Side-chain replacements in a minibinder against a Streptomyces primase/polymerase domain protein

The target is the DNA primase/polymerase bifunctional N-terminal domain-containing protein from Streptomyces.

Target sequence: MTMTSAIHRPEWVPAAGHRLCLTGVHFDAVRIGGLHGELVADHLIEATDEDAGPIVCEAGRGRWVYFLLPPGAARRYDWPPGVQRLPGQGGRTVAYVGVPALEGNTWPLRWYSAPTPTAPHVDARALHGAVARPRAGGPLT

Starting binder sequence: HLPGVKVSNPLVIVDLDVSLEELRRILAYIRKNIEEAKRFVEENPDAPESIRNFKRTWEEELFKVYLDVIKRWIEYKKRQQ

Predicted complex (target, then binder):
């Protein structure tokens, strides 16, 4: 078990360092900044019993949290202010999102939650449900 | 607002209408930042290792990843001419 279990790595995750991955191919992406993004990520991790799927965060400035959804899934929802679909609406841009390796020095990126065979992507409906509520009414969560 | 490329960590957003001139300007900016990061490490051997590693990893190595995307877009736009 231990000899090969650490090698589960989706093809779009680099073996070392970082890779800029075009959205819409292996995943769609939504990002949320700062404490709000961390709270949403923590919620999804708890709700899935530590199997939330791929969530990347930036440790340095900005503190953005990137949720990697199934390809096409981010377009199925309207996202509230502060929750950014990548690329944005309108169809005039493309977006590349940085994806860190699973091991080694990947600063300033790290996996807040890693992809697994059972959760190769974050559940888009669950993410949308977590962010669709007004934040002002629920400071503890 | 001109079509362009927005680079922020770890995100690159490219307008489909971005011009070759804008891409070349961004390329030059990225190369300048890579050079400046290398110079910082060379000129500050007594700086804390955490700061020197930040310059290597964040400034030099990560900007090289951005460089690859920009170069691909430059080639793409050249073919459209």
């Amino acid at each position: 078990m231990t000899m090969t279990s650490a090698i589960h790595r989706p093809e779009w995750v680099p073996a070392a360092g970082h890779r800029l991955c075009l959205t819409g191919v292996h995943f769609d992406a939504v990002r949320i900044g700062g404490l709000h993004g961390e709270l949403v990520a923590d919620h999804l991790i708890e709700a899935t019993d530590e199997d939330a799927g791929p969530i990347v965060c930036e440790a340095g400035r900005g503190r953005w949290v990137y949720f990697l959804l199934p390809p096409g899934a981010a377009r199925r929802y309207d996202w509230p202010p502060g929750v950014q679909r990548l690329p944005g609406q309108g169809g005039r841009t493309v977006a590349y999102v940085g994806v860190p390796a699973l091991e080694g020095n990947t600063w300033p990126l790290r996996w807040y939650s890693a992809p697994t065979p059972t959760a190769p992507h974050v559940d888009a409906r669950a993410l949308h449900g977590a962010v669709a509520r007004p934040r002002a009414g629920g400071p503890l969560t | 607002h001109l079509p362009g490329v927005k680079v922020s960590n770890p995100l690159v957003i490219v307008d489909l209408d971005v011009s070759l001139e804008e891409l070349r300007r961004i390329l030059a900016y990225i190369r300048k930042n890579i050079e400046e990061a290398k110079r910082f490490v060379e000129e500050n051997p007594d700086a804390p290792e955490s700061i020197r590693n930040f310059k290597r990893t964040w400034e030099e190595e990560l900007f090289k990843v951005y460089l690859d995307v920009i170069k691909r877009w430059i080639e793409y736009k050249k073919r459209q001419q």

All structures and binding effects described here are computed predictions, not laboratory measurements.

What does L11Y/L16P/D17N do to the starting binder?

Prediction: The calculation strongly disfavors it. Originally, the binder's strand residue Leu11 rests against target Leu86, while its loop holds target Arg92 through a Leu16 backbone hydrogen bond and an Asp17 salt bridge. The candidate cannot be placed reliably. Proline lacks a backbone NH and asparagine lacks a charge, so the loop's grip may suffer, though no replacement is tested alone here.

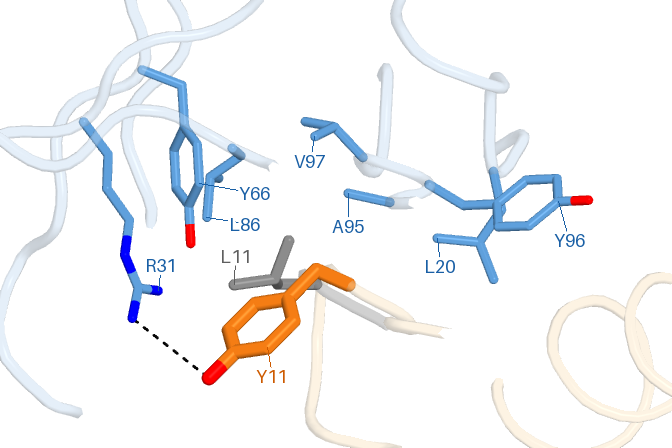
L11Y near target Arg31, Tyr66 and Leu86, with the old side chain gray, the new one orange and target residues blue. Throughout, dashed lines are the polar contacts of just the one model drawn; the text counts only contacts that most of the models share.

How does L11M fare on its own?

Prediction: It is predicted to be harmless but brings no gain, so the starting binder remains the current lead. Flexible, nonpolar methionine keeps the strand's contact with target Leu86 and also reaches target Arg31.

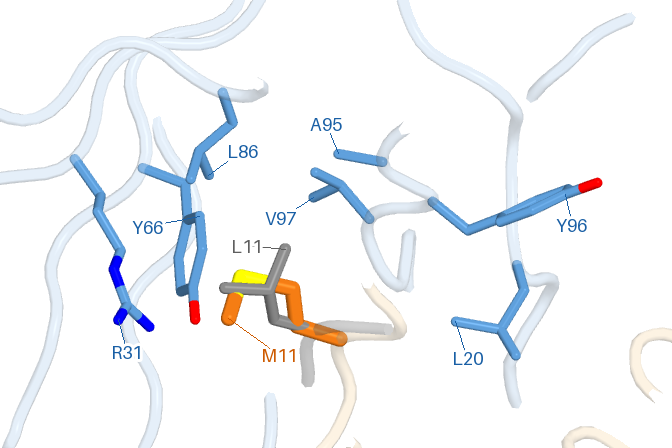
L11M beside target Arg31, Tyr66 and Leu86.

What happens with D15L/F54M?

Prediction: The pair is expected to reduce affinity sharply. Binder Asp15, on the strand, only grazes target Arg92 and Thr93, whereas binder Phe54, on the second helix, lies against target Trp107. Losing that aromatic pairing may matter, but the candidate has no dependable binding mode to inspect.

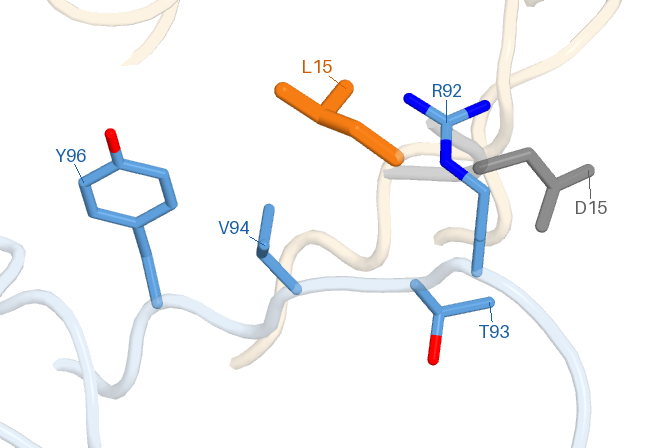
D15L near target Arg92 and Thr93.

What is the effect of P10L/V14Q?

Prediction: It is far inferior by the score. The binder's loop residue Pro10 nestles against target Tyr66, Gly98 and Leu109, and its Val14 pairs backbone to backbone with target Val94. The candidate's placement is uncertain. Leucine may crowd the loop, or glutamine may support the strand less well than valine.

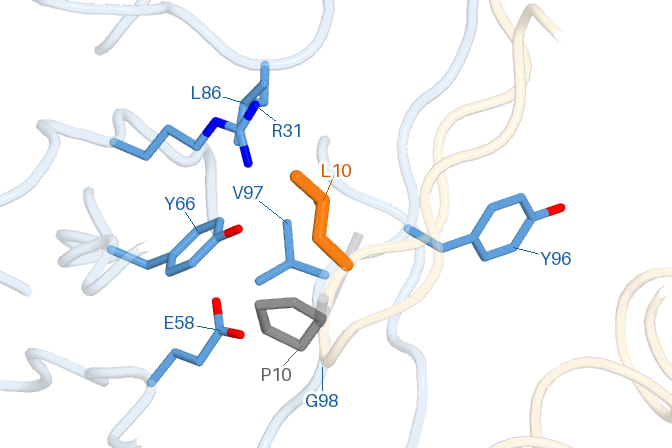
P10L laid onto the earlier pose, near target Glu58, Tyr66 and Gly98.

How does the binder respond to S8F/L11W/T57W?

Prediction: This candidate is predicted to diminish binding. Binder position 8, on the first strand, makes no lasting contact before or after. Binder Trp11 keeps target Leu86, adds Arg31 and hydrogen-bonds to Tyr66. On the helix, Trp57 spreads over target His18, Thr106, Trp107 and Pro108, where threonine meets only Trp107. Binder Pro10 loses its packing against target Gly98, but the contacts do not clearly explain the decline.

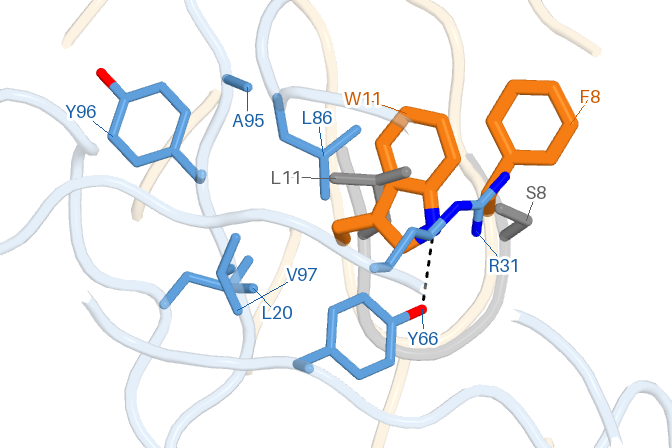
L11W and S8F, with target Arg31, Tyr66 and Leu86.

What about N9P, in the loop between the binder's strands?

Prediction: It is predicted to be helpful and becomes the current lead. Asparagine brushes target Glu58, Tyr66 and Pro108, while proline brushes only Glu58, and binder Pro10 stops packing against target Gly98. The contacts do not account for the gain; proline may stiffen the loop in a useful shape.

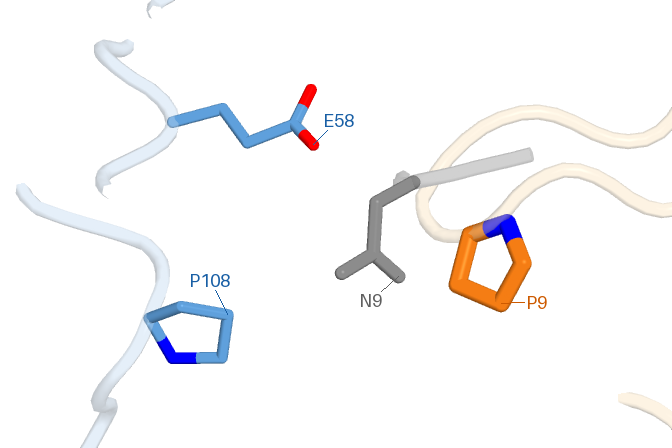
N9P beside target Glu58 and Pro108.

With Pro9 carried forward, what does L62H/W73I do?

Prediction: It is predicted to be very harmful. On the current lead's helix, Leu62 offers a nonpolar surface, first seen against target His18, and Trp73 covers target Val94 and hydrogen-bonds to Tyr96. No trustworthy complex emerges for the candidate. Histidine is more polar, and isoleucine cannot make that hydrogen bond, so either could contribute.

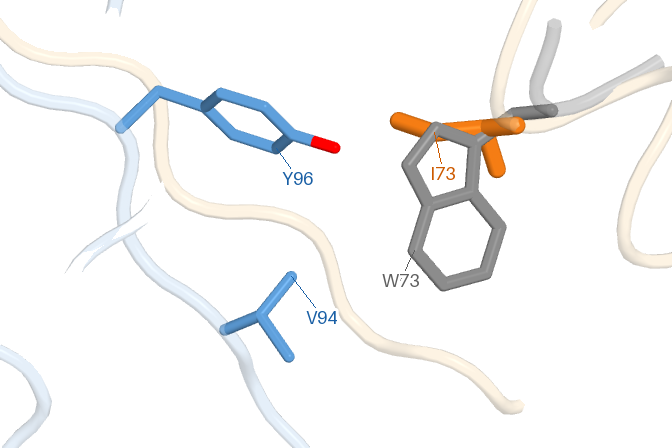
W73I near target Val94 and Tyr96.

Where does L16N/D17A/V69M leave the design?

Prediction: A large reduction in affinity is expected. Binder Asn16 keeps the backbone bond to target Arg92 but loses leucine's packing there, and Ala17 gives up the salt bridge. Binder Met69 touches target Leu20 and Tyr96 just as valine does. The looser hold on Arg92 is a plausible cause, although methionine's extra length could also count.

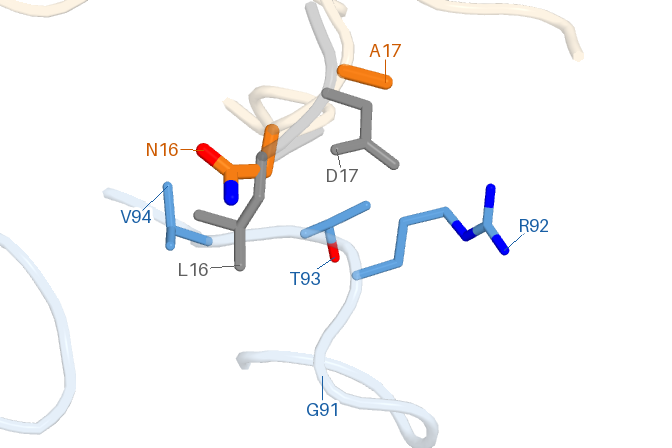
L16N and D17A near target Gly91, Arg92 and Thr93.

Does the helix replacement N53H change anything?

Prediction: The calculation is indifferent, and the current lead stays. Asparagine has no stable partner on the target, whereas histidine hydrogen-bonds to target Asn105. That bond may merely substitute for one with water.

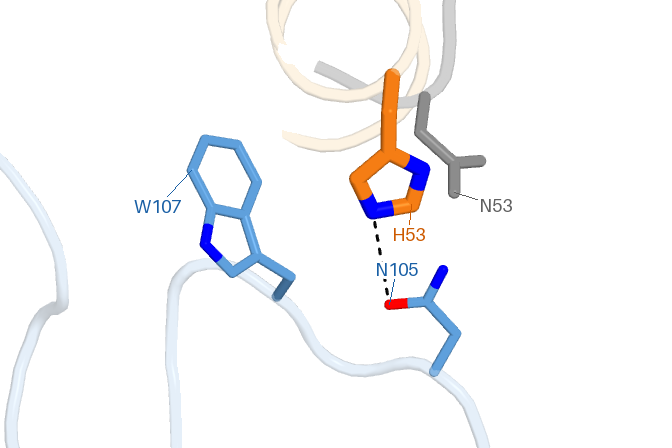
N53H with target Asn105 and Trp107.

How does L11Y/I13E/R56K compare?

Prediction: It is inferior by the score. Binder Tyr11 keeps target Leu86 and adds Ala95. Binder Glu13 lies against target Thr93, like isoleucine, and adds a hydrogen bond to it, while helix position 56 stays out of contact. The contacts show no obvious loss; perhaps charged glutamate suits the strand less than branched isoleucine.

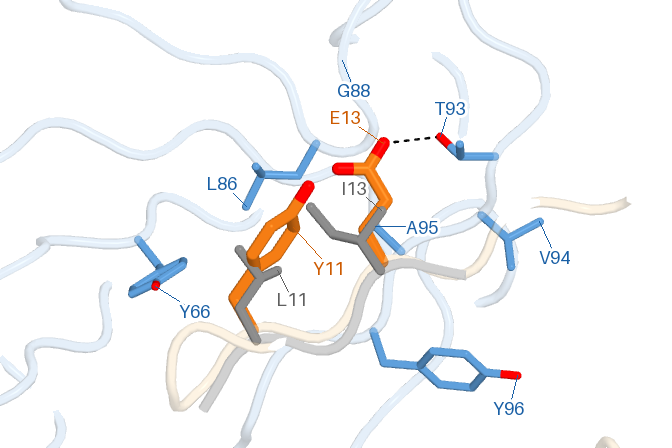
L11Y and I13E near target Leu86, Thr93 and Ala95.

What follows from P10G/W58N/R72H?

Prediction: The combination is predicted to boost binding and becomes the current lead. Binder Gly10 gives up proline's packing, keeps the backbone bond to target Gly98 and gains one to target Glu58, plausibly through its newly available NH. Binder Pro9 now settles against target Glu58 and Pro108, and binder Leu11 reaches target Arg31. On the helix, position 58 trades target Pro108 for Trp107, which binder Phe54 releases, and His72 skims target Tyr96 where arginine makes no lasting contact. No single replacement can take the credit.

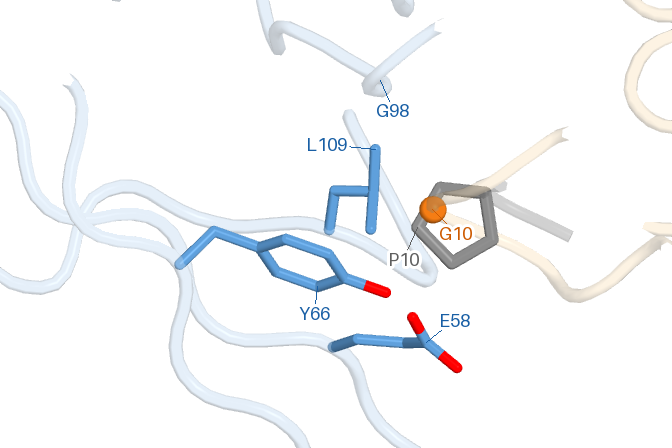
P10G among target Glu58, Tyr66, Gly98 and Leu109.

On this background, what does P9K do?

Prediction: Affinity is expected to stay about level, and Pro9 is kept. Lysine lies against the same target residues, Glu58 and Pro108, so proline's ring seems dispensable in this version of the loop.

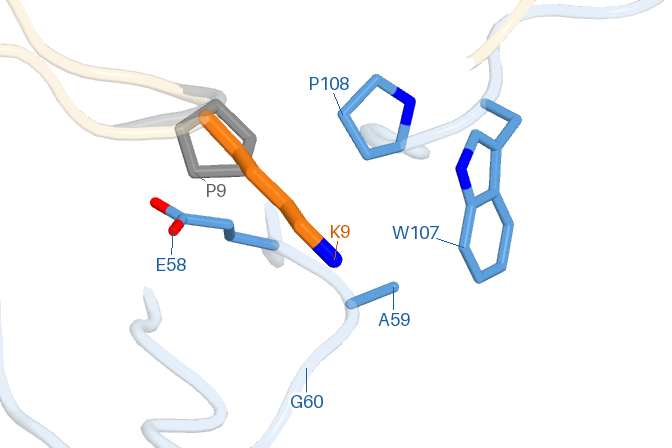
P9K near target Glu58, Trp107 and Pro108.

What is the result of V12L/W73F?

Prediction: It is heavily disfavored by the calculation. Binder Leu12 preserves valine's contacts with target Leu20 and Tyr96, backbone bond included. Binder Phe73 still covers target Val94 but lacks the ring NH that bonds to Tyr96. That loss, or crowding by the larger leucine, may outweigh the new contacts of binder Leu16 with target Thr93 and Val94.

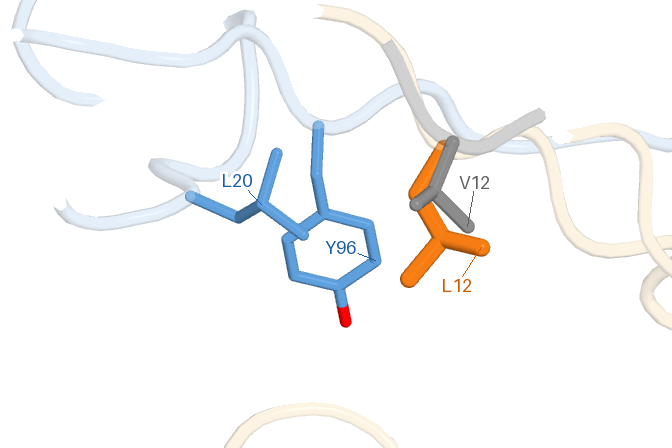
V12L with target Leu20 and Tyr96.

And V69F alone?

Prediction: This helix replacement is predicted to be harmful. Both side chains meet target Leu20 and Tyr96, but with phenylalanine, binder Val12 loses its packing against target Tyr96, binder Leu62 leaves target Pro108 and binder Val65 leaves target His18. Although binder Leu16 and Trp73 gain contacts, the ring seems too bulky for this spot.

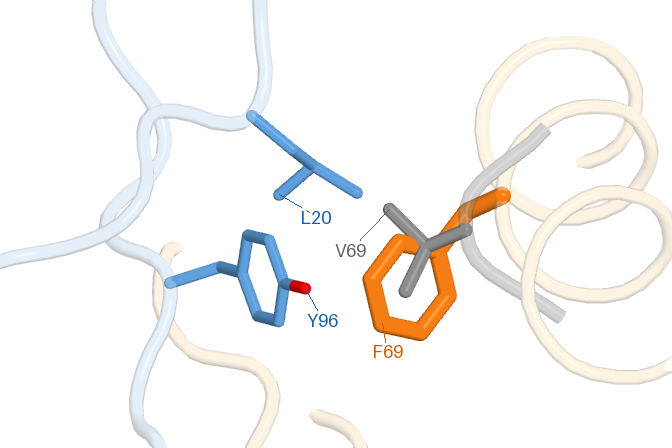
V69F beside target Leu20 and Tyr96.

How does I51E/T57N, also on the helix, turn out?

Prediction: It is expected to enhance affinity greatly and becomes the current lead. Binder Thr57 only grazes target Asn105, whereas Asn57 sits against target His18 and hydrogen-bonds to both its backbone and its side chain. Binder Glu51 leans on target Trp107, where isoleucine has no steady partner, and binder Ser50 bonds to target Asn105. These gains apparently outweigh lost packing at binder positions 13, 58 and 62 and the approach of binder Lys6 to the similarly charged target Arg31. Each replacement's share is unknown.

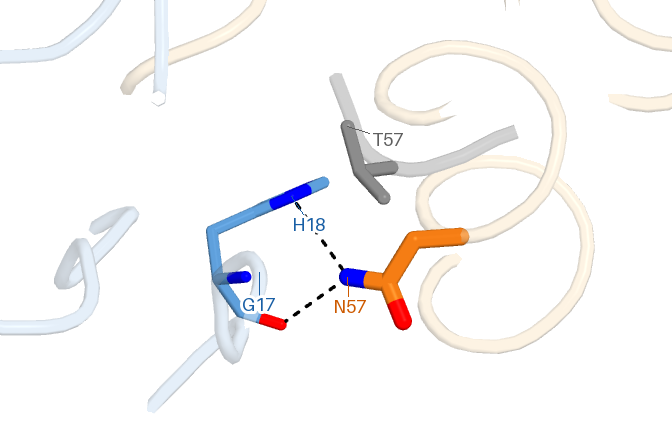
T57N near target Gly17 and His18, with the old binder laid onto the new pose.

What does F54L do?

Prediction: It is predicted to be harmless, with no advantage, so Phe54 stays. The binder's phenylalanine touches target His18, Trp107, Pro108 and Leu109, while leucine shifts to Asn105, Thr106 and Trp107. Some contacts elsewhere lapse, including the bond from binder Asn58 to target His18, yet a smaller nonpolar group appears sufficient.

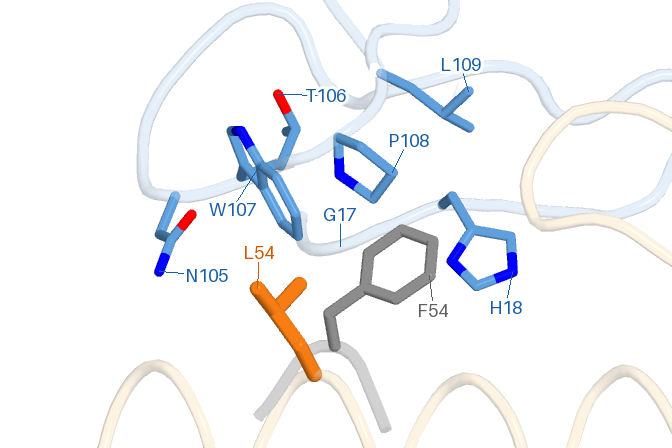
F54L among target His18, Asn105, Trp107 and Pro108.

The best design overall carries N9P/P10G/I51E/T57N/W58N/R72H. It is far superior to the start by the score, and its interface is modelled with confidence.

Final sequence: HLPGVKVSPGLVIVDLDVSLEELRRILAYIRKNIEEAKRFVEENPDAPESERNFKRNNEEELFKVYLDVIKHWIEYKKRQQ

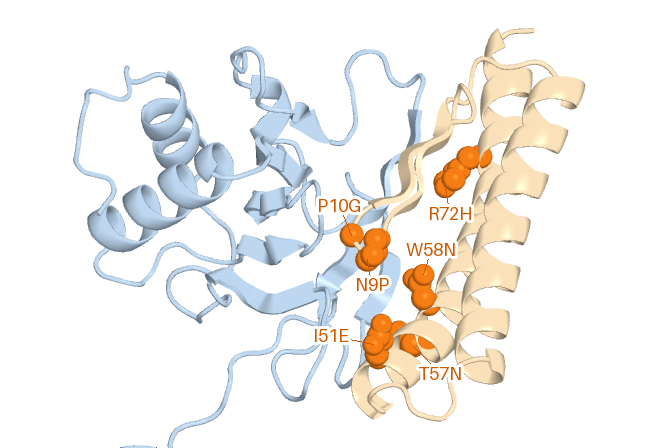
The whole final complex, with the target pale blue, the binder pale orange and side chains that differ from the start as orange spheres.

What does this target want from a binder? The predictions favor a strand whose backbone, at binder Val12 and Val14, pairs with target Tyr96 and Val94. They accept leucine or methionine at binder position 11, against target Leu86. At one end of the strand, they favor proline or lysine at 9 with Gly10, facing target Glu58 and Gly98. At the other, they favor keeping nonpolar Leu16 and acidic Asp17 beside target Arg92.

Along the binder's helix, the favored pattern is nonpolar Leu62 and Val65 over target Leu20, hydrogen-bonding Asn57 and Asn58 at target His18, and Glu51 with phenylalanine or leucine at 54 near target Trp107. A hydrogen-bonding ring beside target Tyr96 also recurs, supplied first by binder Trp73 and finally by His72.

The predictions argue against a bulky ring at binder position 69. Less certainly, because those replacements come in groups, they also argue against enlarging positions 10 or 12, making 13 or 14 polar, or replacing Leu16, Asp17 or Trp73. Extra contacts alone do not reliably improve predicted binding.